# Shaping a nanobody against the ribonuclease P protein component

Target, ribonuclease P protein component: MSTQKQQNTPNFKFPTKEKLKSRKLIGELFADGKSVSSYPVKLIYLPCSLQNTPLKVGVSVPKRNFKSAVDRNRIKRLLREGYRLNKHVIFNNIDKDFALLFLYLGKKMPDYAEIEKSVAEVLAKFYKKVNNEERI

Starting nanobody, numbered sequentially along the chain: EVQLVESGGGLVQPGRSLTLSCAASGFISDFSGLGWYRQAPGKQRELVAAILGDMIYYADSVKGRFTISRDNAKNSIYLQMNSLRPEDTALYYCARYRYNDNKSTTVWGQGTQVTVSS

Predicted complex (target, then binder):
């Protein structure tokens, strides 16, 4: 009998099922979320119950420093790309499901290298918090 | 400590409009979440609309009728309520969410009454 081999190939996709769109879940995230930060990125997170994915992910860019929707959408694309390419570190390695929101804190247009570094850093901080070895 | 003061409530007929305002006593960072809740008699408080960065949330019951907005210069948020219905009758609260490392806190206003009745 052949053993079904689950290829642990890095998942770099950001499909619709991982996008944070639930009104109820967004409201709960705003009210009860916790955060970790690595400037210029903040990650707000909330444990929840999801049926077909461990993560639902959104992105946000405040209008104060970026009045152009084109510029905000470019930053959002950079945040999503940073998540897509780093999600494998956490996606199959967490015990609970989470809603995640990446918030851009910077005042200047970032390049991808800056965003990717900060996204990787906040994902690492998030992973430490939710796999919770703090009680020593 | 920031305090929030709501205003603009009142008695209106169905189909009319009101604008609620929420003034903060201190600086509100763009990185804080801001929201409007409402509580009708005998019901749980429910989130009506919220804004964090450029992400905006509306409850299904108000989508297309209510608009949340933020004026950073005036340190205020607003709720434009159009096409009001009797079921929108409630005490409306402004709320601010702050996300410090591993801690979230919510500050509430005292509320402003909206009554939709003929």
């Amino acid at each position: 009998m052949s053993t079904q081999k689950q290829q642990n190939t890095p998942n770099f996709k950001f499909p619709t099922k991982e996008k944070l769109k639930s009104r109820k879940l967004i409201g709960e995230l705003f009210a009860d979320g916790k955060s970790v930060s690595s400037y210029p990125v903040k990650l707000i997170y909330l444990p929840c119950s999801l049926q077909n994915t461990p993560l639902k992910v959104g992105v946000s860019v405040p209008k104060r420093n970026f009045k152009s929707a084109v510029d905000r959408n470019r930053i959002k694309r950079l945040l999503r790309e940073g998540y897509r390419l780093n999600k494998h570190v956490i996606f199959n390695n967490i015990d609970k499901d989470f809603a995640l929101l990446f918030l851009y804190l910077g005042k200047k247009m970032p390049d991808y290298a800056e965003i990717e570094k900060s996204v990787a850093e906040v994902l690492a901080k998030f992973y430490k918090k939710v796999n919770n070895e703090e009680r020593i | 400590e920031v305090q929030l003061v709501e205003s603009g409530g009142g008695l209106v007929q169905p189909g009319r409009s009101l604008t609620l305002s929420c003034a903060a006593s201190g600086f509100i960072s763009d990185f804080s979440g801001l929201g409007w809740y409402r509580q009708a008699p005998g019901k749980q408080r429910e989130l009506v609309a919220a804004i964090l960065g450029d992400m905006i949330y509306y409850a299904d019951s108000v989508k297309g009728r209510f608009t949340i907005s933020r004026d950073n210069a005036k340190n205020s948020i607003y709720l434009q309520m159009n096409s009001l219905r009797p079921e929108d009758t409630a005490l409306y609260y402004c709320a601010r969410y702050r996300y410090n490392d591993n801690k979230s806190t919510t500050v509430w206003g005292q509320g402003t009454q909206v009554t939709v009745s003929s």

All structures and outcomes here come from computation, and none has been measured in an experiment.

## CDR2 and CDR3

Problem 1. Is D54W predicted to be harmful or helpful?

Solution. Very harmful, apparently. In CDR2, the binder's Asp54 forms salt bridges with target Arg72 and Lys76 and hydrogen bonds with Ser60 and Val61. With tryptophan, the binder cannot be placed reliably, probably because a bulky, neutral ring suits this basic site poorly. The starting design remains the reference, meaning the best design so far, on which each step builds.

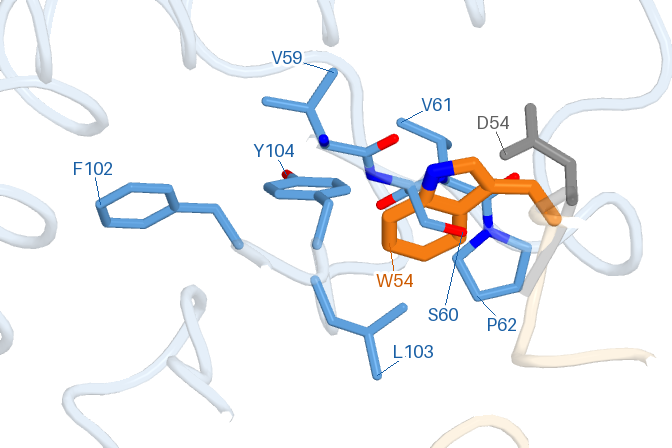
D54W is overlaid on the earlier pose near target Ser60 and Val61, with the old side chain gray, the new one orange and target residues blue. Only one of the repeated predictions is pictured each time, with dashes for its possible hydrogen bonds; a bond that most other predictions lack is treated as absent in the text.

Problem 2. Is S104T bad news for predicted binding?

Solution. No, it's good news, and the change enters the reference. Threonine keeps a hydroxyl in this CDR3 position and, like serine, hydrogen bonds to the backbone of target Gly33. The binder's Asn102 also gains a hydrogen bond to target Lys129, so the branched side chain may help settle the loop.

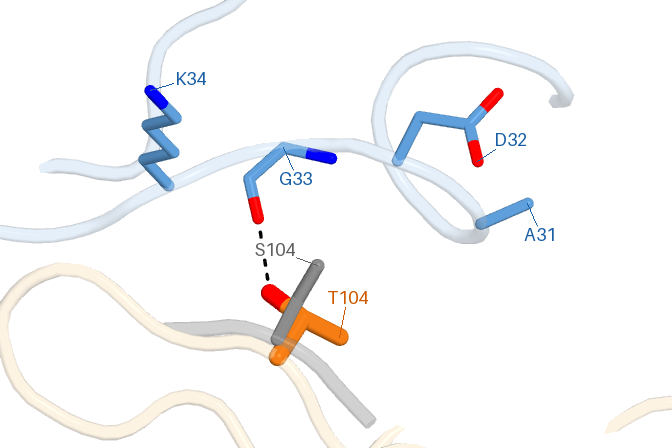
S104T is shown beside target Asp32, Gly33 and Lys34.

Problem 3. In which direction does the modelled affinity move with D101E?

Solution. Nowhere much, so the reference keeps Asp101. That CDR3 residue only grazes target Ser35, Val36 and Lys129, whereas the longer glutamate makes a salt bridge with Lys129. The costs of shedding water and ordering flexible side chains may cancel the gain.

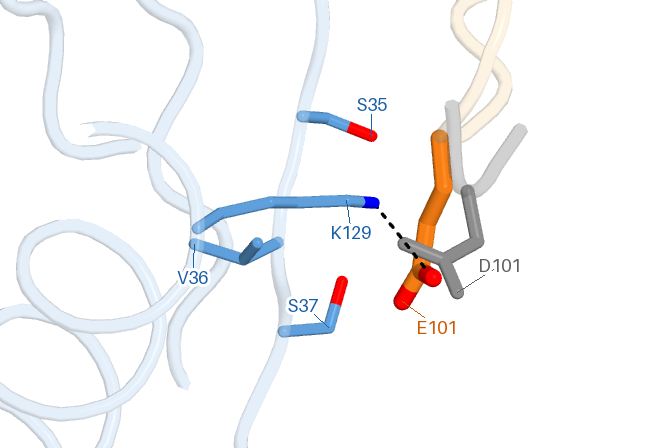
D101E is shown with target Ser35, Val36 and Lys129.

Problem 4. Does G53N/Y99K/D101Y raise, lower or preserve predicted binding?

Solution. It lowers it sharply, leaving no dependable model of the complex. In the reference, binder Tyr99 lies against target Phe30 and Ile44 and hydrogen bonds to the Phe30 backbone, while binder Gly53 and Asp101 make little contact. Putting a charge on that hydrophobic patch is a plausible cause, as is crowding at position 53, but this step cannot separate the changes.

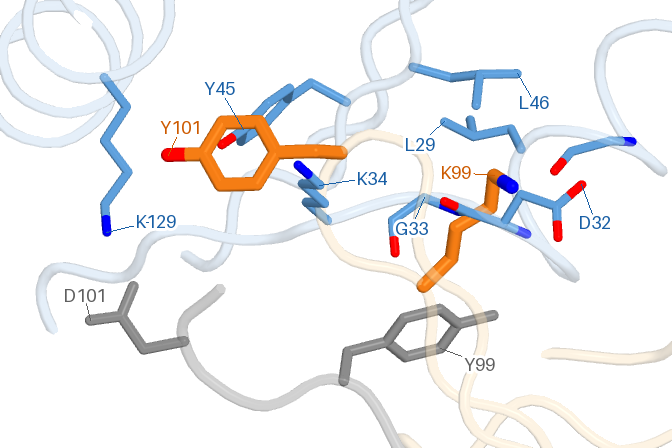
Y99K and D101Y are overlaid on the earlier pose near target Leu29, Gly33, Tyr45 and Lys129.

Problem 5. Which tag fits the prediction for D54T: better, worse or tie?

Solution. Worse, so Asp54 stays. Threonine retains hydrogen bonding to target Ser60 and Val61, but it loses the salt bridge to Arg72 and exchanges the one to Lys76 for a hydrogen bond and packing. Since even a small polar replacement falls short, the negative charge itself seems to matter.

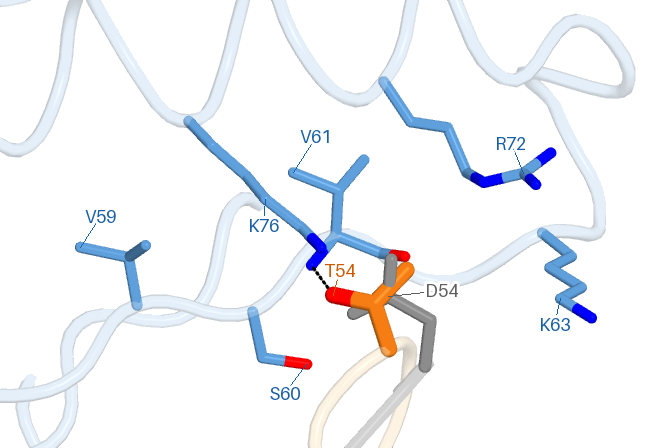
D54T is shown among target Ser60, Val61, Arg72 and Lys76.

Problem 6. If N102Y is the only difference from the reference, does computed binding remain the same?

Solution. No, it decreases, and the change is set aside. The binder's Asn102 hydrogen bonds to target Lys129, whereas tyrosine finds no lasting contact. The loop appears to give up a polar interaction for nothing in return.

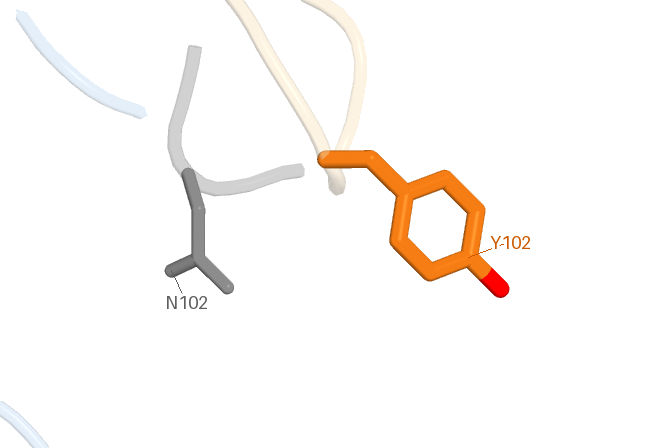
N102Y is shown with the old binder overlaid on the new pose and no target residue drawn.

## CDR1 and the CDR2 turn

Problem 7. Is D30W expected to be harmful or helpful?

Solution. Harmful, apparently, and severely so. In CDR1, binder Asp30 rests against target Pro62 and Arg64 and forms a salt bridge with the arginine. Tryptophan yields no trustworthy bound arrangement. Lost charge pairing, added bulk or both could be responsible.

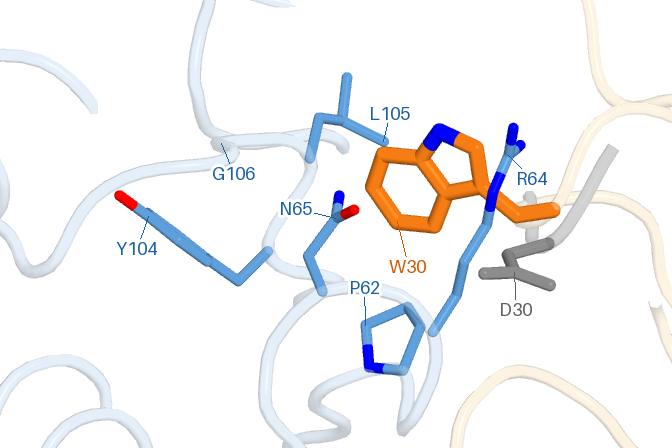
D30W is shown near target Pro62, Arg64 and Leu105.

Problem 8. Is G53K bad news for modelled binding?

Solution. Yes, it's very bad news. The binder's Gly53 sits near target Ser60, Val61, Pro62 and Leu103 with hardly any contact, yet the lysine variant has no convincing placement. There may be no room for a long side chain, or the turn may need glycine's backbone freedom. A positive charge could also be unwelcome on this basic surface.

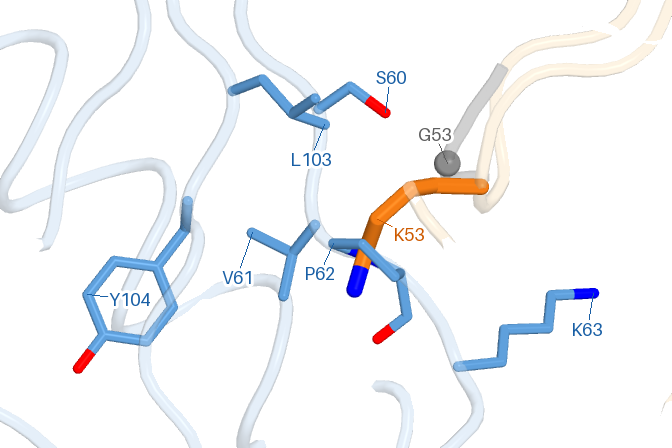
G53K is overlaid on the earlier pose beside target Ser60, Val61, Pro62 and Leu103.

Problem 9. Which way does the predicted affinity move with D30L/Y57D/T104S?

Solution. Far downward, and the binder's position becomes uncertain. The changes remove the acid paired with target Arg64, take the ring of binder Tyr57 off target Arg23 and Gly27, and undo the earlier gain at position 104. The result agrees with a need for Asp30 in the binder, although any of the changes may contribute.

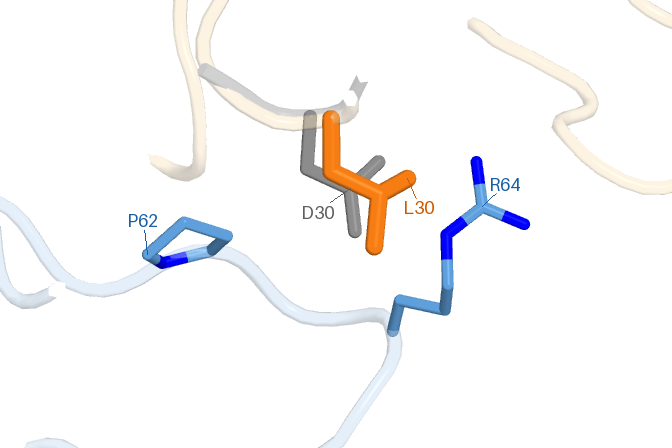
D30L is overlaid on the earlier pose next to target Pro62 and Arg64.

## Around the target's Phe30

Problem 10. Does L52I/D54V/Y99Q raise, lower or preserve computed binding?

Solution. It lowers it greatly, and no reliable complex emerges. In the reference, binder Leu52 contacts target Phe30 and Leu101, binder Tyr99 covers target Phe30 and Ile44, and binder Asp54 pairs with target Arg72 and Lys76. Disturbing hydrophobic packing and charge pairing together is probably too much, though the share of each change is unknown.

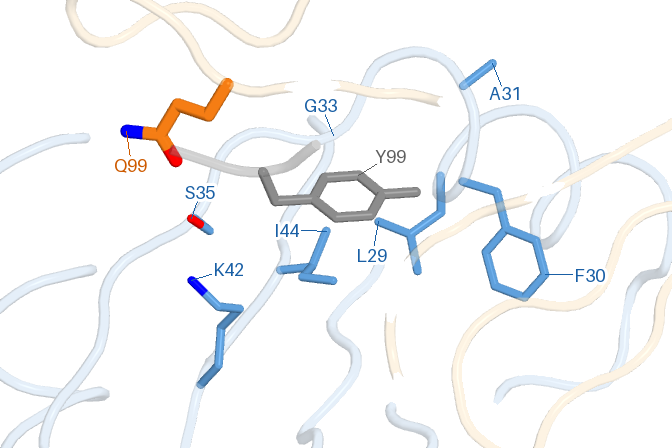
Y99Q is overlaid on the earlier pose among target Phe30, Ser35, Lys42 and Ile44.

Problem 11. How should L52I alone be tagged for predicted binding: better, worse or tie?

Solution. Worse, so the reference still carries only S104T. Isoleucine keeps leucine's backbone hydrogen bond to target Ser60 and its contact with Leu101. However, both it and the binder's Met55 lose their packing against target Phe30. Branching closer to the backbone seems to spoil the fit in this setting.

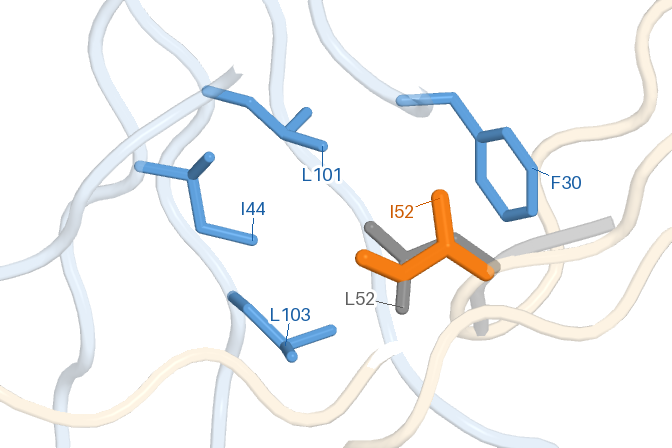
L52I is shown with target Phe30, Ile44, Leu101 and Leu103.

Problem 12. If Y97I/D101E/N102Y is all that differs from the reference, does predicted binding remain the same?

Solution. No, it increases, and all three changes join the reference. The altered CDR3 residues do not explain why: Ile97 only brushes target Phe30 and Ala31, where tyrosine was packed, Glu101 makes just glancing contacts, and Tyr102 loses the hydrogen bond to target Lys129.

Elsewhere, binder Leu52, Tyr57 and Tyr99 gain packing against target Ile44, Phe30 and Gly33, respectively. Binder Leu47 leaves target Gly27, and the Tyr99 backbone loses its bond to target Lys42. The interface may be resettling around a smaller residue at 97. Alone, D101E ties and N102Y does worse, but Y97I is not tested separately, so the credit belongs to the combination.

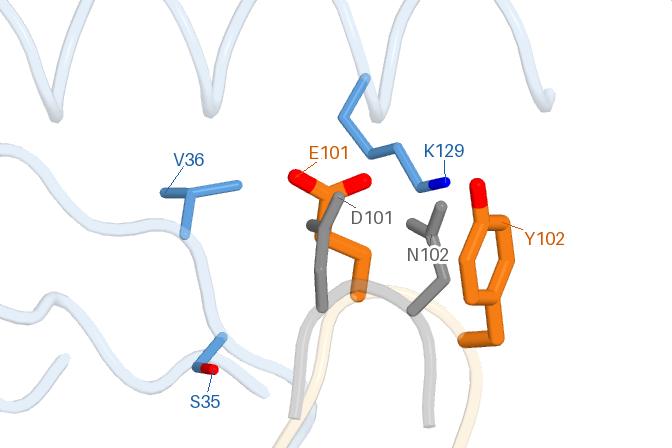
D101E and N102Y are shown with target Ser35, Val36 and Lys129.

Problem 13. Is I97N/Y102D/T104L harmful or helpful to modelled binding?

Solution. Neither, apparently, and the reference stands. Binder Asn97 packs against target Phe30 and bonds to its backbone, binder Asp102 forms a salt bridge with target Lys129, and framework residues Tyr37 and Leu47 add packing. Against this, binder Leu104 lacks threonine's hydrogen bonds to target Asp32 and Gly33, and CDR2 loses some of its bonding to target Ser60 and Val61. Gains and losses seem to balance.

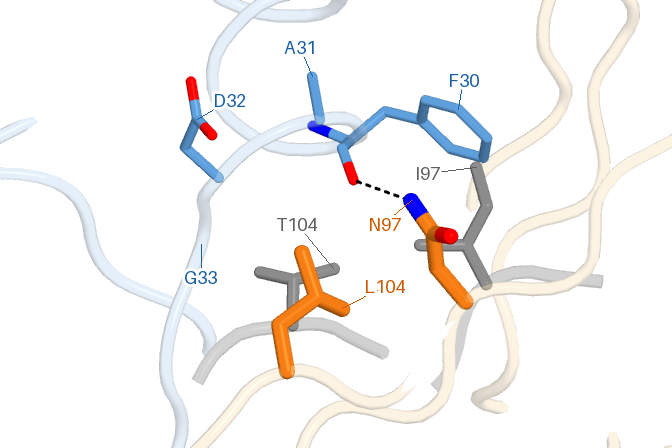
I97N and T104L are shown along target Phe30, Ala31, Asp32 and Gly33.

## Around the target's Lys42 and Leu103

Problem 14. Is F31W bad news for expected binding?

Solution. No, it's neither good nor bad, and it is not kept. The binder's Phe31, in CDR1, leans on target Leu105. Tryptophan holds that contact and also reaches target Lys42, but the extra aromatic surface seems to add little.

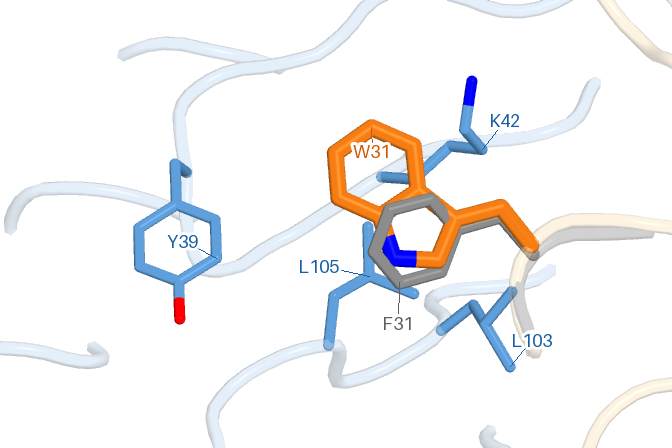
F31W is shown near target Tyr39, Lys42, Leu103 and Leu105.

Problem 15. In which direction does the computed affinity move with L52I on the present reference?

Solution. It stays about where it is, and Leu52 is retained. This time isoleucine holds on to target Phe30 as well as Leu101, trading Ile44 for Leu103. Binder Met55 and Tyr57 lose contact with target Phe30 while binder Tyr37 and Leu47 gain it, and Thr104 loses its bond to target Asp32. The contrast with step 11 suggests that the cost of a change depends on the surrounding packing.

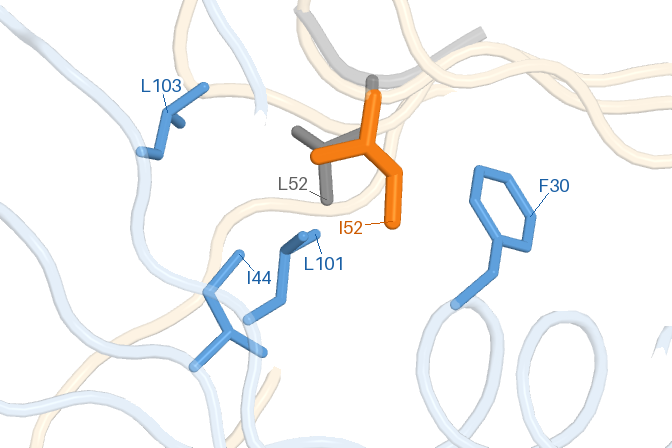
L52I is shown amid target Phe30, Ile44, Leu101 and Leu103.

Problem 16. Does F31D raise, lower or preserve predicted binding?

Solution. It raises it, and the change is adopted. Aspartate keeps phenylalanine's contact with target Leu105 and adds packing and a salt bridge with target Lys42. The backbone of binder Tyr99 also regains its hydrogen bond to that lysine. Since tryptophan reaches the same lysine without benefit, complementary charge is the likely advantage.

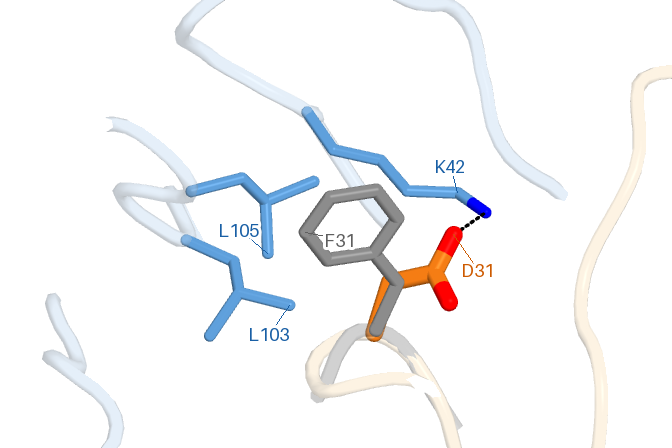
F31D is shown with target Lys42, Leu103 and Leu105.

## The whole interface

The best design carries F31D/Y97I/D101E/N102Y/S104T and is predicted to bind far better than the starting nanobody, with a confidently modelled interface.

Its sequence: EVQLVESGGGLVQPGRSLTLSCAASGFISDDSGLGWYRQAPGKQRELVAAILGDMIYYADSVKGRFTISRDNAKNSIYLQMNSLRPEDTALYYCARIRYNEYKTTTVWGQGTQVTVSS

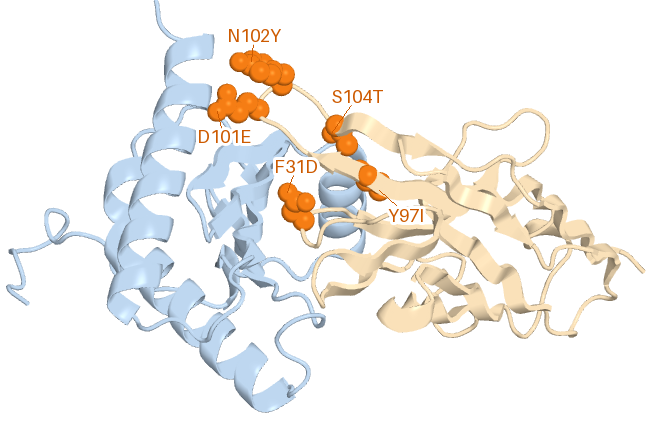
The final complex is shown with the target pale blue, the binder pale orange and the side chains that differ from the start as orange spheres.

The predictions favor a binder that meets this target's basic residues with well-placed acids: Asp54 for target Arg72 and Lys76, Asp30 for target Arg64, and Asp31 for target Lys42. Location matters, since variants that add a salt bridge to target Lys129 only tie.

They also favor hydrophobic and aromatic cover for target Phe30 and its neighbors Ile26, Ile44 and Leu101, supplied by binder Ala50, Leu52, Met55, Tyr57 and Tyr99. Leucine is the safer choice at 52, while the two tyrosines are tested only alongside other changes. Hydrogen bonds flank this patch, joining CDR2 to target Ser60 and Val61 and CDR3 to target Asp32, Gly33 and Ser35. In CDR3, threonine is preferred to serine at 104, and Ile97, Glu101 and Tyr102 are supported as a set.

The predictions argue against neutral or bulky replacements for the binder's Asp30 and Asp54, against a long, positive side chain in place of Gly53, and against assuming that an added contact makes a better design.